# Reading a minibinder interface on a bacterial DUF4410 protein

Our target is a bacterial protein containing a DUF4410 domain. The site we are looking at combines strands bearing aromatic side chains, one face of a helix, and glycine-rich loops.

Here is the target sequence: MQHNVKSLIFLIAFGITTTLQAENFTAGGISFEGPNGWQTQKPSSSMRKAQFAVKGKDGKLAEVVFFHFGPGGTGGVTANVKRWLGQFREPAVQLNAQTVIETINGTKVTYVTAVGTFMKGPPFGGNKIPVPNSGLIGAIIEGKQGAVFIKATGPKTIVKNAEKDMKTMVAKALKK

And here is our starting minibinder, 65 residues long: LEKLDFSKDESAEEIKKRLEDWVKKAKSKEISEDDKFKLKFIEAILKYDLKEIKKEVLEGMGKML

In silico complex, binder last:
């Protein structure tokens, strides 16, 4: 076996392991690279495909969660955007909400952003705690194996600063 | 469809039964687009062990959906 073949194999393996990459994970058959600076957390349930903390100034945290429920309907994009905006105290018209639709390598992605008083609490009834100055950035990826939902919530400045990283992550995942 | 609201005083078995009954009714008719996500979420919760079902409903990560 020639030295050049051994060196090439070693360089390929070395190149795979030499870069500091954020963690890779899969949701809905789509491979993602978590942005640098997003701290990986252990998901608390099987429906959460990945979970991250984004640390801001003063040690405050935003949370980013990935959901995928398998193939089949999870409602339309409009209904799911409305569900996310409904998690704020204020009516949707007061949330500075923006919805942007992109098609990336044939896959439709809907982004939603909002700022307001987030109502934190359990999923069905129960007491909700208003958290003012909160932001939301969500992505709904209409993938071939069912929708992938990405939801970032937390202090509005941290969430806003995470928007570019989320969009870059999604675009990179879908261009593969 | 029943508005789902649960208390700490309900047993895990009672919670599971109410969720199962909700799913049964939802599958027996046309449901709104808003309820389609809820159906998938509840079906995912019902795959948990009883203690985790109660925990998810009362405390749970579902608030993150």
């Amino acid at each position: 076996m020639q030295h050049n073949v051994k060196s090439l194999i070693f360089l390929i393996a070395f190149g795979i392991t030499t870069t500091l990459q954020a963690e890779n994970f899969t949701a809905g058959g789509i491979s993602f690279e978590g942005p640098n600076g997003w701290q990986t957390q252990k998901p608390s349930s099987s429906m959460r495909k990945a979970q991250f903390a984004v640390k801001g100034k003063d040690g405050k945290l935003a949370e980013v969660v990935f959901f995928h429920f398998g193939p089949g309907g999870t409602g339309g994009v409009t209904a799911n955007v409305k569900r996310w905006l409904g998690q704020f105290r204020e009516p949707a018209v007061q949330l500075n909400a923006q919805t942007v639709i992109e098609t990336i390598n044939g896959t439709k992605v809907t982004y939603v952003t909002a700022v307001g008083t987030f109502m934190k609490g359990p999923p069905f009834g129960g007491n909700k705690i208003p958290v003012p100055n909160s932001g939301l950035i969500g992505a709904i990826i209409e993938g071939k194996q069912g929708a992938v939902f990405i939801k970032a919530t937390g202090p509005k400045t941290i969430v806003k600063n995470a928007e570019k990283d989320m969009k870059t992550m999604v675009a990179k995942a879908l261009k593969k | 469809l029943e508005k789902l609201d649960f208390s700490k005083d309900e047993s895990a078995e009672e919670i599971k039964k109410r969720l199962e009954d909700w799913v049964k009714k939802a599958k027996s008719k046309e449901i709104s687009e808003d309820d389609k996500f809820k159906l998938k979420f509840i079906e995912a919760i019902l795959k948990y062990d009883l203690k985790e079902i109660k925990k998810e409903v009362l405390e749970g990560m579902g608030k993150m959906l």

The binder's second helix lies across target Met47, Phe69 and Phe124. Its N-terminal loop also meets Phe124, while its C-terminal tail reaches target Arg83, Trp84 and Lys151.

Our binding verdicts come from assessing predicted interfaces, so structures and outcomes alike are computed, not measured. Each variant is built on the best design so far, the incumbent, and compared with it. Replacements are always in the binder.

## 1. Phe37→Ser

We begin in the second helix, where Phe37 nestles against target Phe69, Thr74, Arg83 and Phe149. With serine there, the binder is predicted to bind more weakly. No reliable pose emerges, but a small polar group probably cannot fill the space the ring leaves.

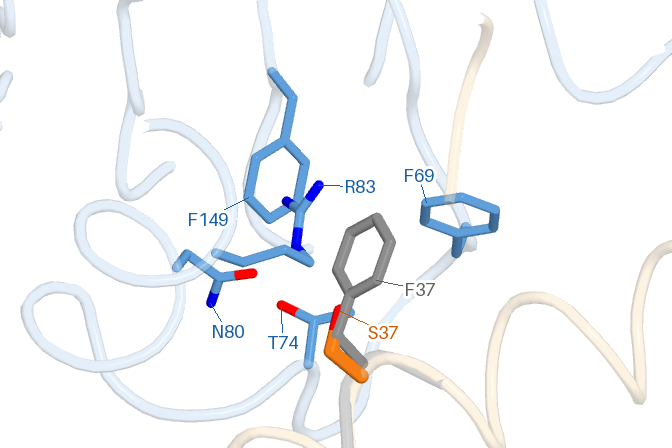
Phe37→Ser laid onto the earlier pose near target Phe69, Arg83 and Phe149, with the old side chain gray, the new one orange and target residues blue. Here and below, any dashes link polar atoms that lie close in one sampled model; the text follows the consensus of the predictions, so the two can differ.

## 2. Phe37→Tyr

Tyrosine keeps the ring that meets target Phe69 and Phe149 and adds a hydroxyl. This is computed to be strongly unfavorable, and the binder's placement becomes uncertain. Perhaps the hydroxyl lacks room, or would be buried without a hydrogen-bond partner.

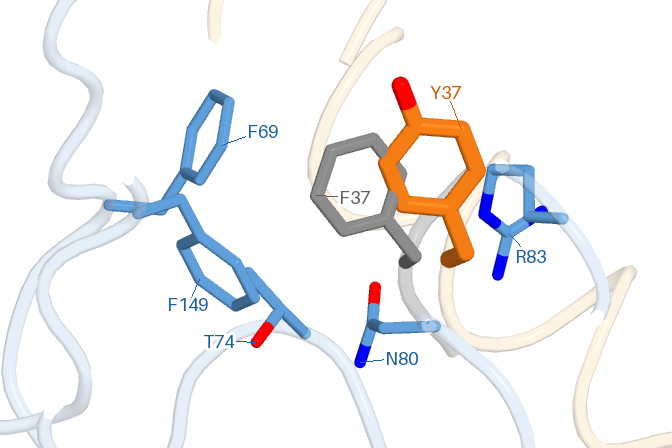
Phe37→Tyr among target Phe69, Thr74, Arg83 and Phe149.

## 3. Leu4→Phe

In the N-terminal loop, Leu4 rests against target Phe124. Make it aromatic, and the variant is predicted to bind far more weakly. We have no dependable structure to inspect, though a rigid ring may fit poorly where branched leucine sits comfortably.

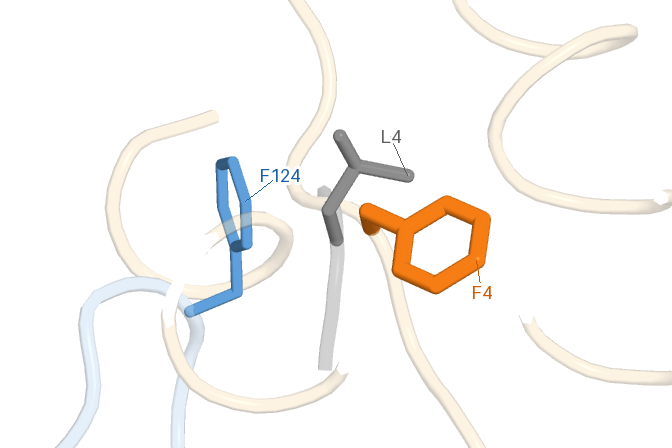
Leu4→Phe laid onto the earlier pose beside target Phe124.

## 4. Lys40→Asn

Lys40, in the second helix, lies along target Phe69, Gly73 and Thr74 and hydrogen-bonds to the backbone of Pro71. Asparagine is computed to be highly unfavorable. The pose is unresolved; plausibly the short amide supplies neither lysine's reach nor its hydrocarbon stem.

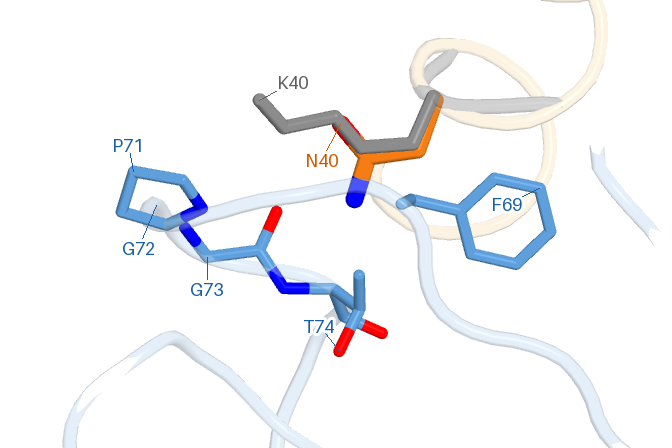
Lys40→Asn laid onto the earlier pose near target Phe69, Pro71 and Thr74.

## 5. Lys36→Arg

A turn earlier, Lys36 contacts target Gly75, and arginine preserves its charge. Predicted binding is about the same, so the incumbent stays. Arginine only grazes target Gly73, Thr74 and Gly75. Elsewhere, binder Lys63 gains a salt bridge to target Glu63 while binder Tyr48 loses packing against target Ser45, changes that may offset each other.

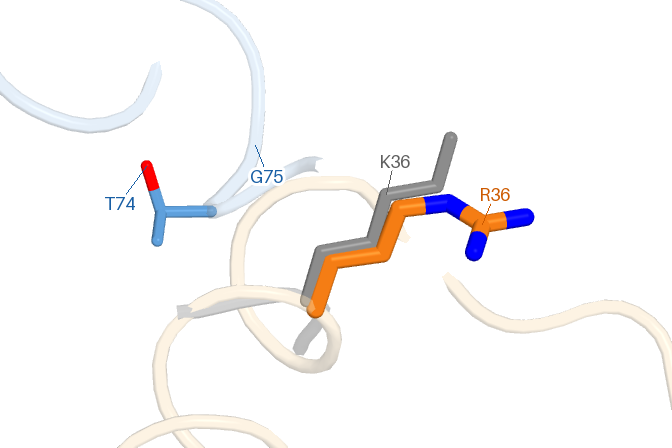
Lys36→Arg beside target Thr74 and Gly75.

## 6. Phe37→Glu

Now glutamate replaces the ring lying between target Phe69, Phe149 and Arg83. The variant is predicted to bind more weakly and has no well-defined pose. Any attraction to Arg83 presumably fails to repay the lost aromatic packing.

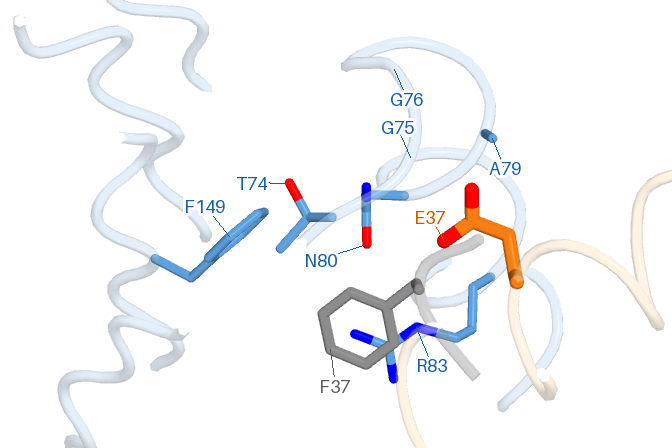
Phe37→Glu near target Thr74, Asn80, Arg83 and Phe149.

## 7. Met61→Leu

In the tail, Met61 touches target Ser44, and its backbone hydrogen-bonds to target Arg48. Leucine, similarly hydrophobic but branched, is computed to be unfavorable. Without a trustworthy pose, the contacts do not tell us why.

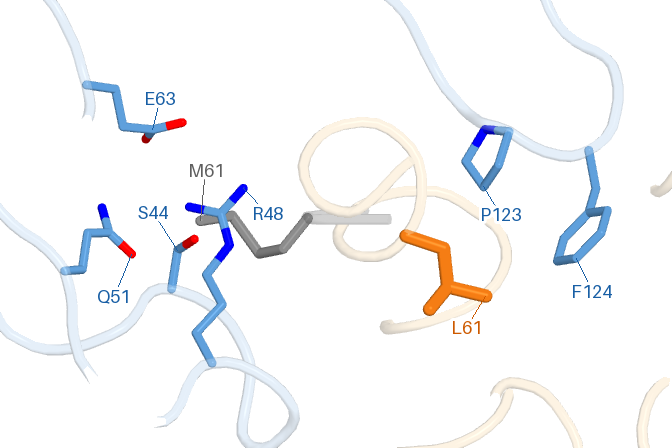
Met61→Leu with target Ser44, Arg48, Glu63 and Phe124.

## 8. Ile45→Met

Ile45, in the second helix, only brushes target Met47 and Phe124. Methionine leaves predicted binding essentially unchanged and is not kept. The longer chain does settle against both residues, but binder Phe41 loses contact with target Pro123, and binder Tyr48 loses its hydrogen bond to target Ser45. The gains and losses seem to cancel.

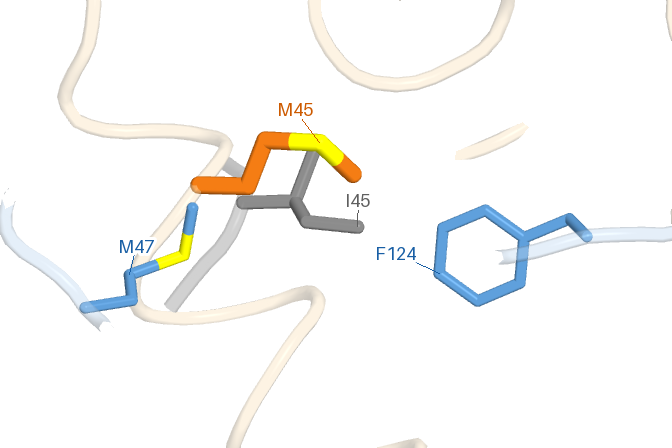
Ile45→Met with target Met47 and Phe124.

## 9. Lys36→Asp

What if we shorten the residue against target Gly75 and reverse its charge? The binder is predicted to bind more weakly and cannot be placed with confidence. Since arginine is tolerated, length or positive charge may matter; aspartate is also a poor helix former.

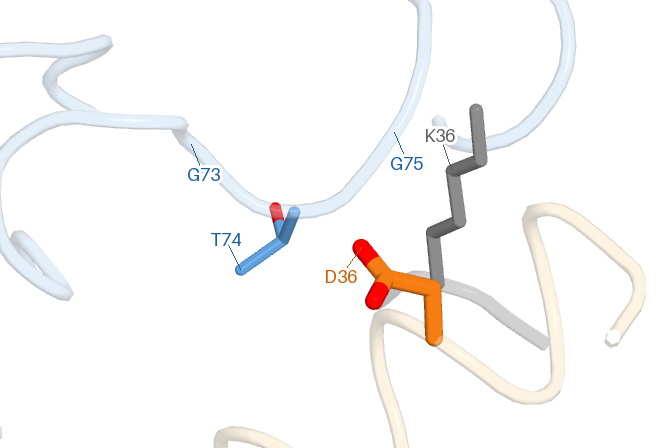
Lys36→Asp beside target Gly73, Thr74 and Gly75.

## 10. Lys40→Thr

Threonine takes over from the lysine that stretches past target Phe69 to the Pro71 backbone. The replacement is computed to be unfavorable, with an uncertain pose. As with asparagine, lost reach is a reasonable explanation, and threonine's branching may also strain the helix.

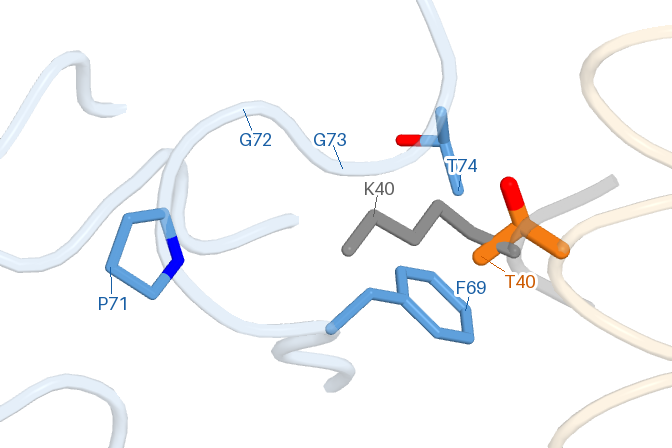
Lys40→Thr near target Phe69, Pro71, Gly73 and Thr74.

## 11. Phe37→Lys

Here we exchange the ring contacting target Phe69, Arg83 and Phe149 for a long, flexible cation. This variant is predicted to bind much more weakly. Its geometry is unreliable, but a positive charge near Arg83 could compound the loss of the ring.

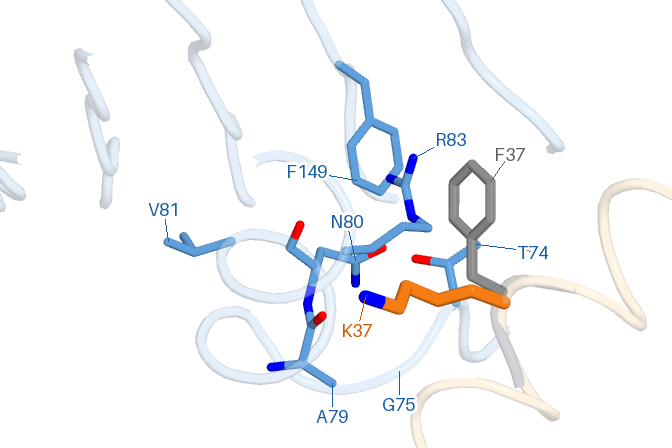
Phe37→Lys laid onto the earlier pose near target Thr74, Arg83 and Phe149.

## 12. Asp5→Gly

Asp5, in the N-terminal loop, touches target Gly125 and hydrogen-bonds to the backbone of Gly126. With glycine, the design is predicted to bind far more tightly, and it becomes the incumbent.

Gly5 itself merely skims target Phe124. The gains lie elsewhere: binder Phe37 reaches target Phe67, binder Ile45 settles against target Phe124, and binder Glu56 forms a salt bridge with target Arg48. Glycine's small size and backbone freedom may let the whole binder seat better, outweighing the lost hydrogen bond.

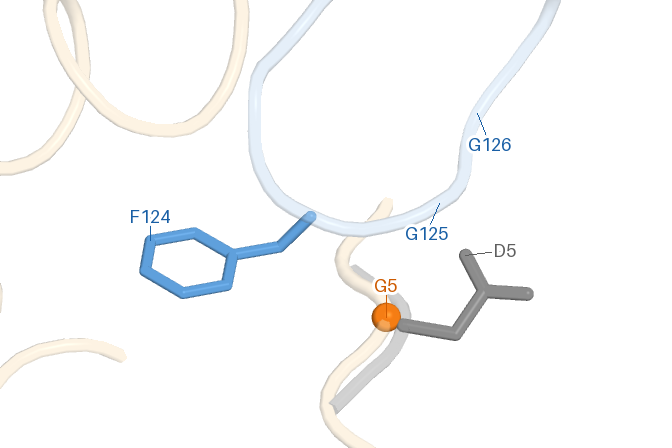
Asp5→Gly beside target Phe124, Gly125 and Gly126.

## 13. Phe37→Leu

With Gly5 carried forward, Phe37 contacts target Phe67 as well as Phe69, Thr74, Arg83 and Phe149. Leucine keeps the position nonpolar. It is computed to be strongly unfavorable, and no convincing pose remains. Hydrophobicity alone seems insufficient; the ring's size and flat shape probably count too.

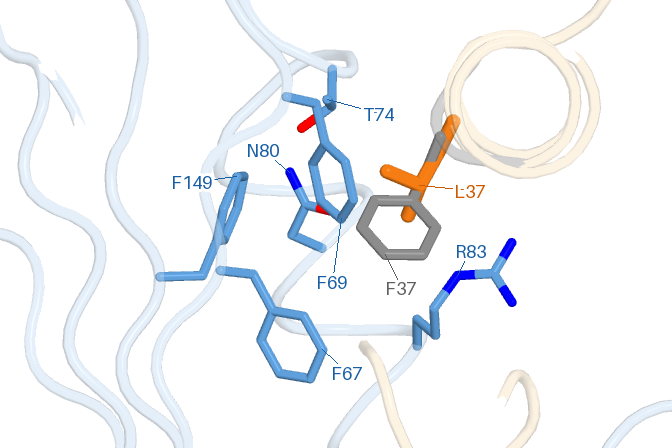
Phe37→Leu among target Phe67, Phe69, Arg83 and Phe149.

## 14. Met61→Asp

In this incumbent, Met61 has no persistent contact with the target. Aspartate is computed to be favorable, and it joins Gly5 in a new incumbent. Asp61 lies against target Lys120 and forms a salt bridge with it, although binder Leu65 loses contact with target Phe69. The likely benefit is that an idle hydrophobic residue gives way to a charge pair, something leucine could not offer.

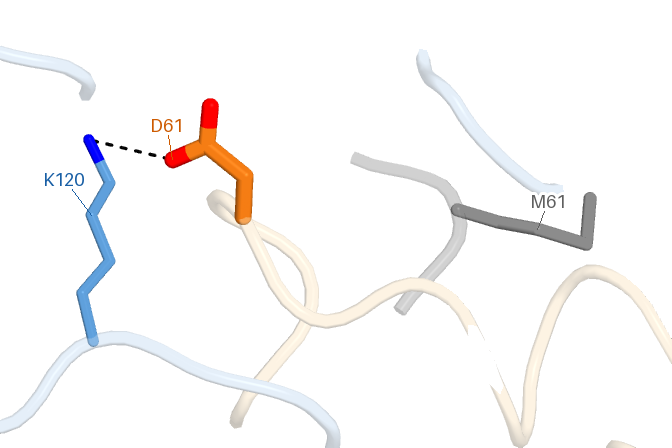
Met61→Asp beside target Lys120, with the old binder laid onto the new pose.

## 15. Tyr48→Lys

Just beyond the second helix, Tyr48 leans on target Ser45 and Met47 and hydrogen-bonds to Ser45. The lysine variant is predicted to bind more weakly. Lysine makes only glancing contact with target Ser45, Ser46 and Met47, and binder Met64 loses target Gln87 and Phe118. New salt bridges from the tail to target Arg48 and Glu63 apparently do not compensate.

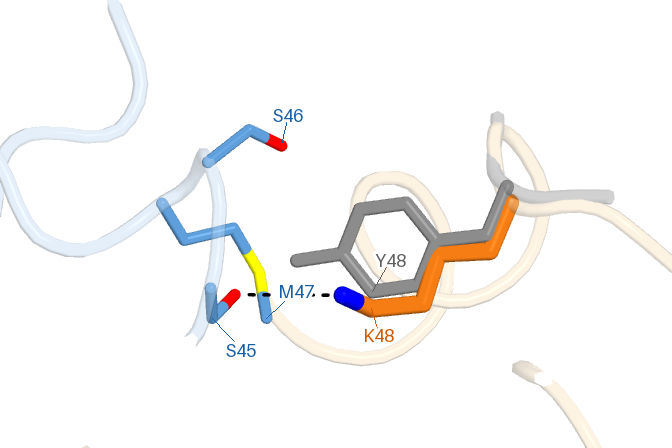
Tyr48→Lys near target Ser45, Ser46 and Met47.

## 16. Leu65→Val

The terminal Leu65 contacts target Met47, Arg48 and Phe67, while its backbone hydrogen-bonds to Arg83 and Trp84. Valine is computed to be roughly neutral, so leucine stays. Val65 still meets target Phe67, and its backbone now bonds to Arg83, Gln87 and Lys151. Binder Asp61 also picks up target Ser44 and Arg48, suggesting that the tail adjusts enough to balance the lost packing.

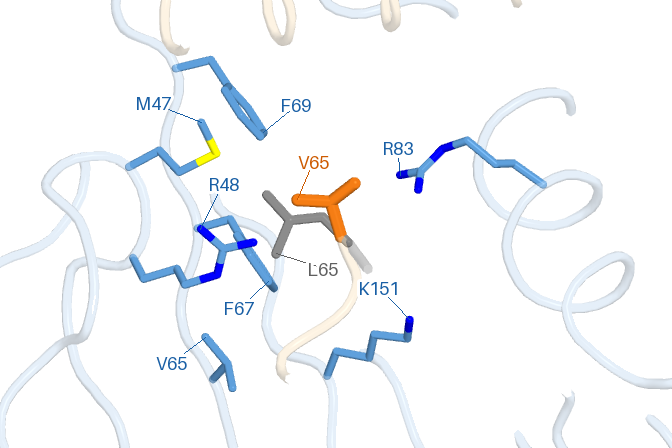
Leu65→Val with target Met47, Arg48, Phe67, Arg83 and Lys151.

## 17. Phe37→Asp

A short acid replaces the ring held among target Phe67, Phe69, Thr74, Arg83 and Phe149. The design is predicted to bind far more weakly. The pose shifts, leaving Asp37 against target Ala79, and binder Glu33 loses its hydrogen bond to the backbone of target Gly76. A new salt bridge between binder Asp34 and target Lys82 seems a poor exchange for the aromatic anchor.

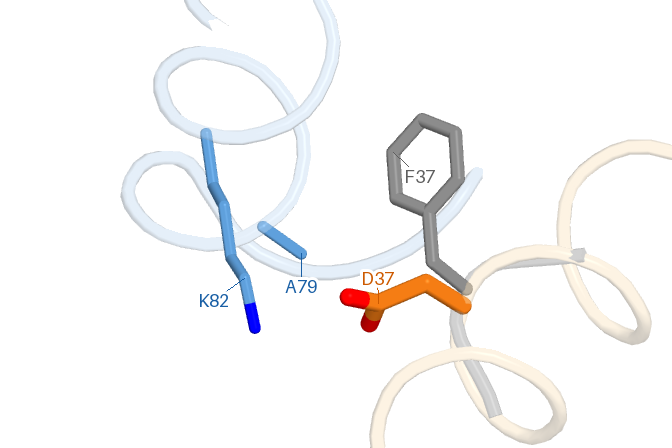
Phe37→Asp near target Ala79 and Lys82, with the old binder laid onto the new pose.

## What this target wants

The best design of the series is variant 14, carrying Asp5→Gly/Met61→Asp, and it is predicted to bind far more tightly than the start, with a confidently modelled interface.

Its sequence is: LEKLGFSKDESAEEIKKRLEDWVKKAKSKEISEDDKFKLKFIEAILKYDLKEIKKEVLEGDGKML

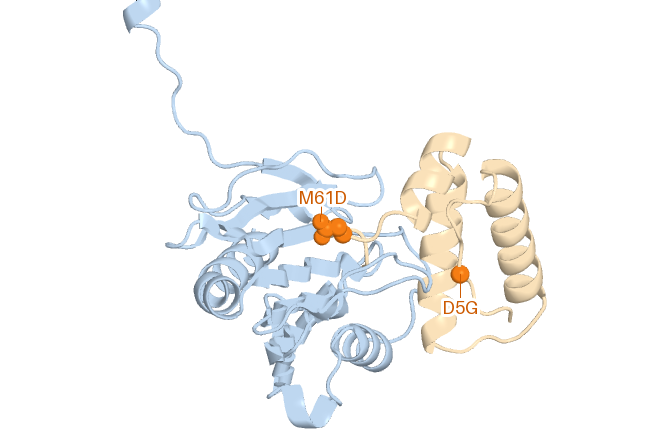
The whole final complex, with the target pale blue, the binder pale orange and the Asp5→Gly/Met61→Asp replacements as orange spheres.

The predictions most consistently favor phenylalanine at binder position 37, facing target Phe67, Phe69 and Phe149. They also favor leucine at 4, lysine's reach at 40, tyrosine at 48, and a long positive side chain at 36. Binder Phe6, Phe41, Ile42 and Val57 form a hydrophobic surround for target Phe124, although no variant tests them.

In the binder's loops, the predictions favor glycine at 5, beside the target's Phe124 loop, and aspartate at 61, within reach of target Lys120. Binder positions 45 and 65 tolerate the modest hydrophobic swaps tried.

They argue against shortening Lys40, putting aspartate at 36, or using phenylalanine at 4, lysine at 48 or leucine at 61. Above all, they disfavor disturbing Phe37, where even tyrosine and leucine carry a large predicted cost.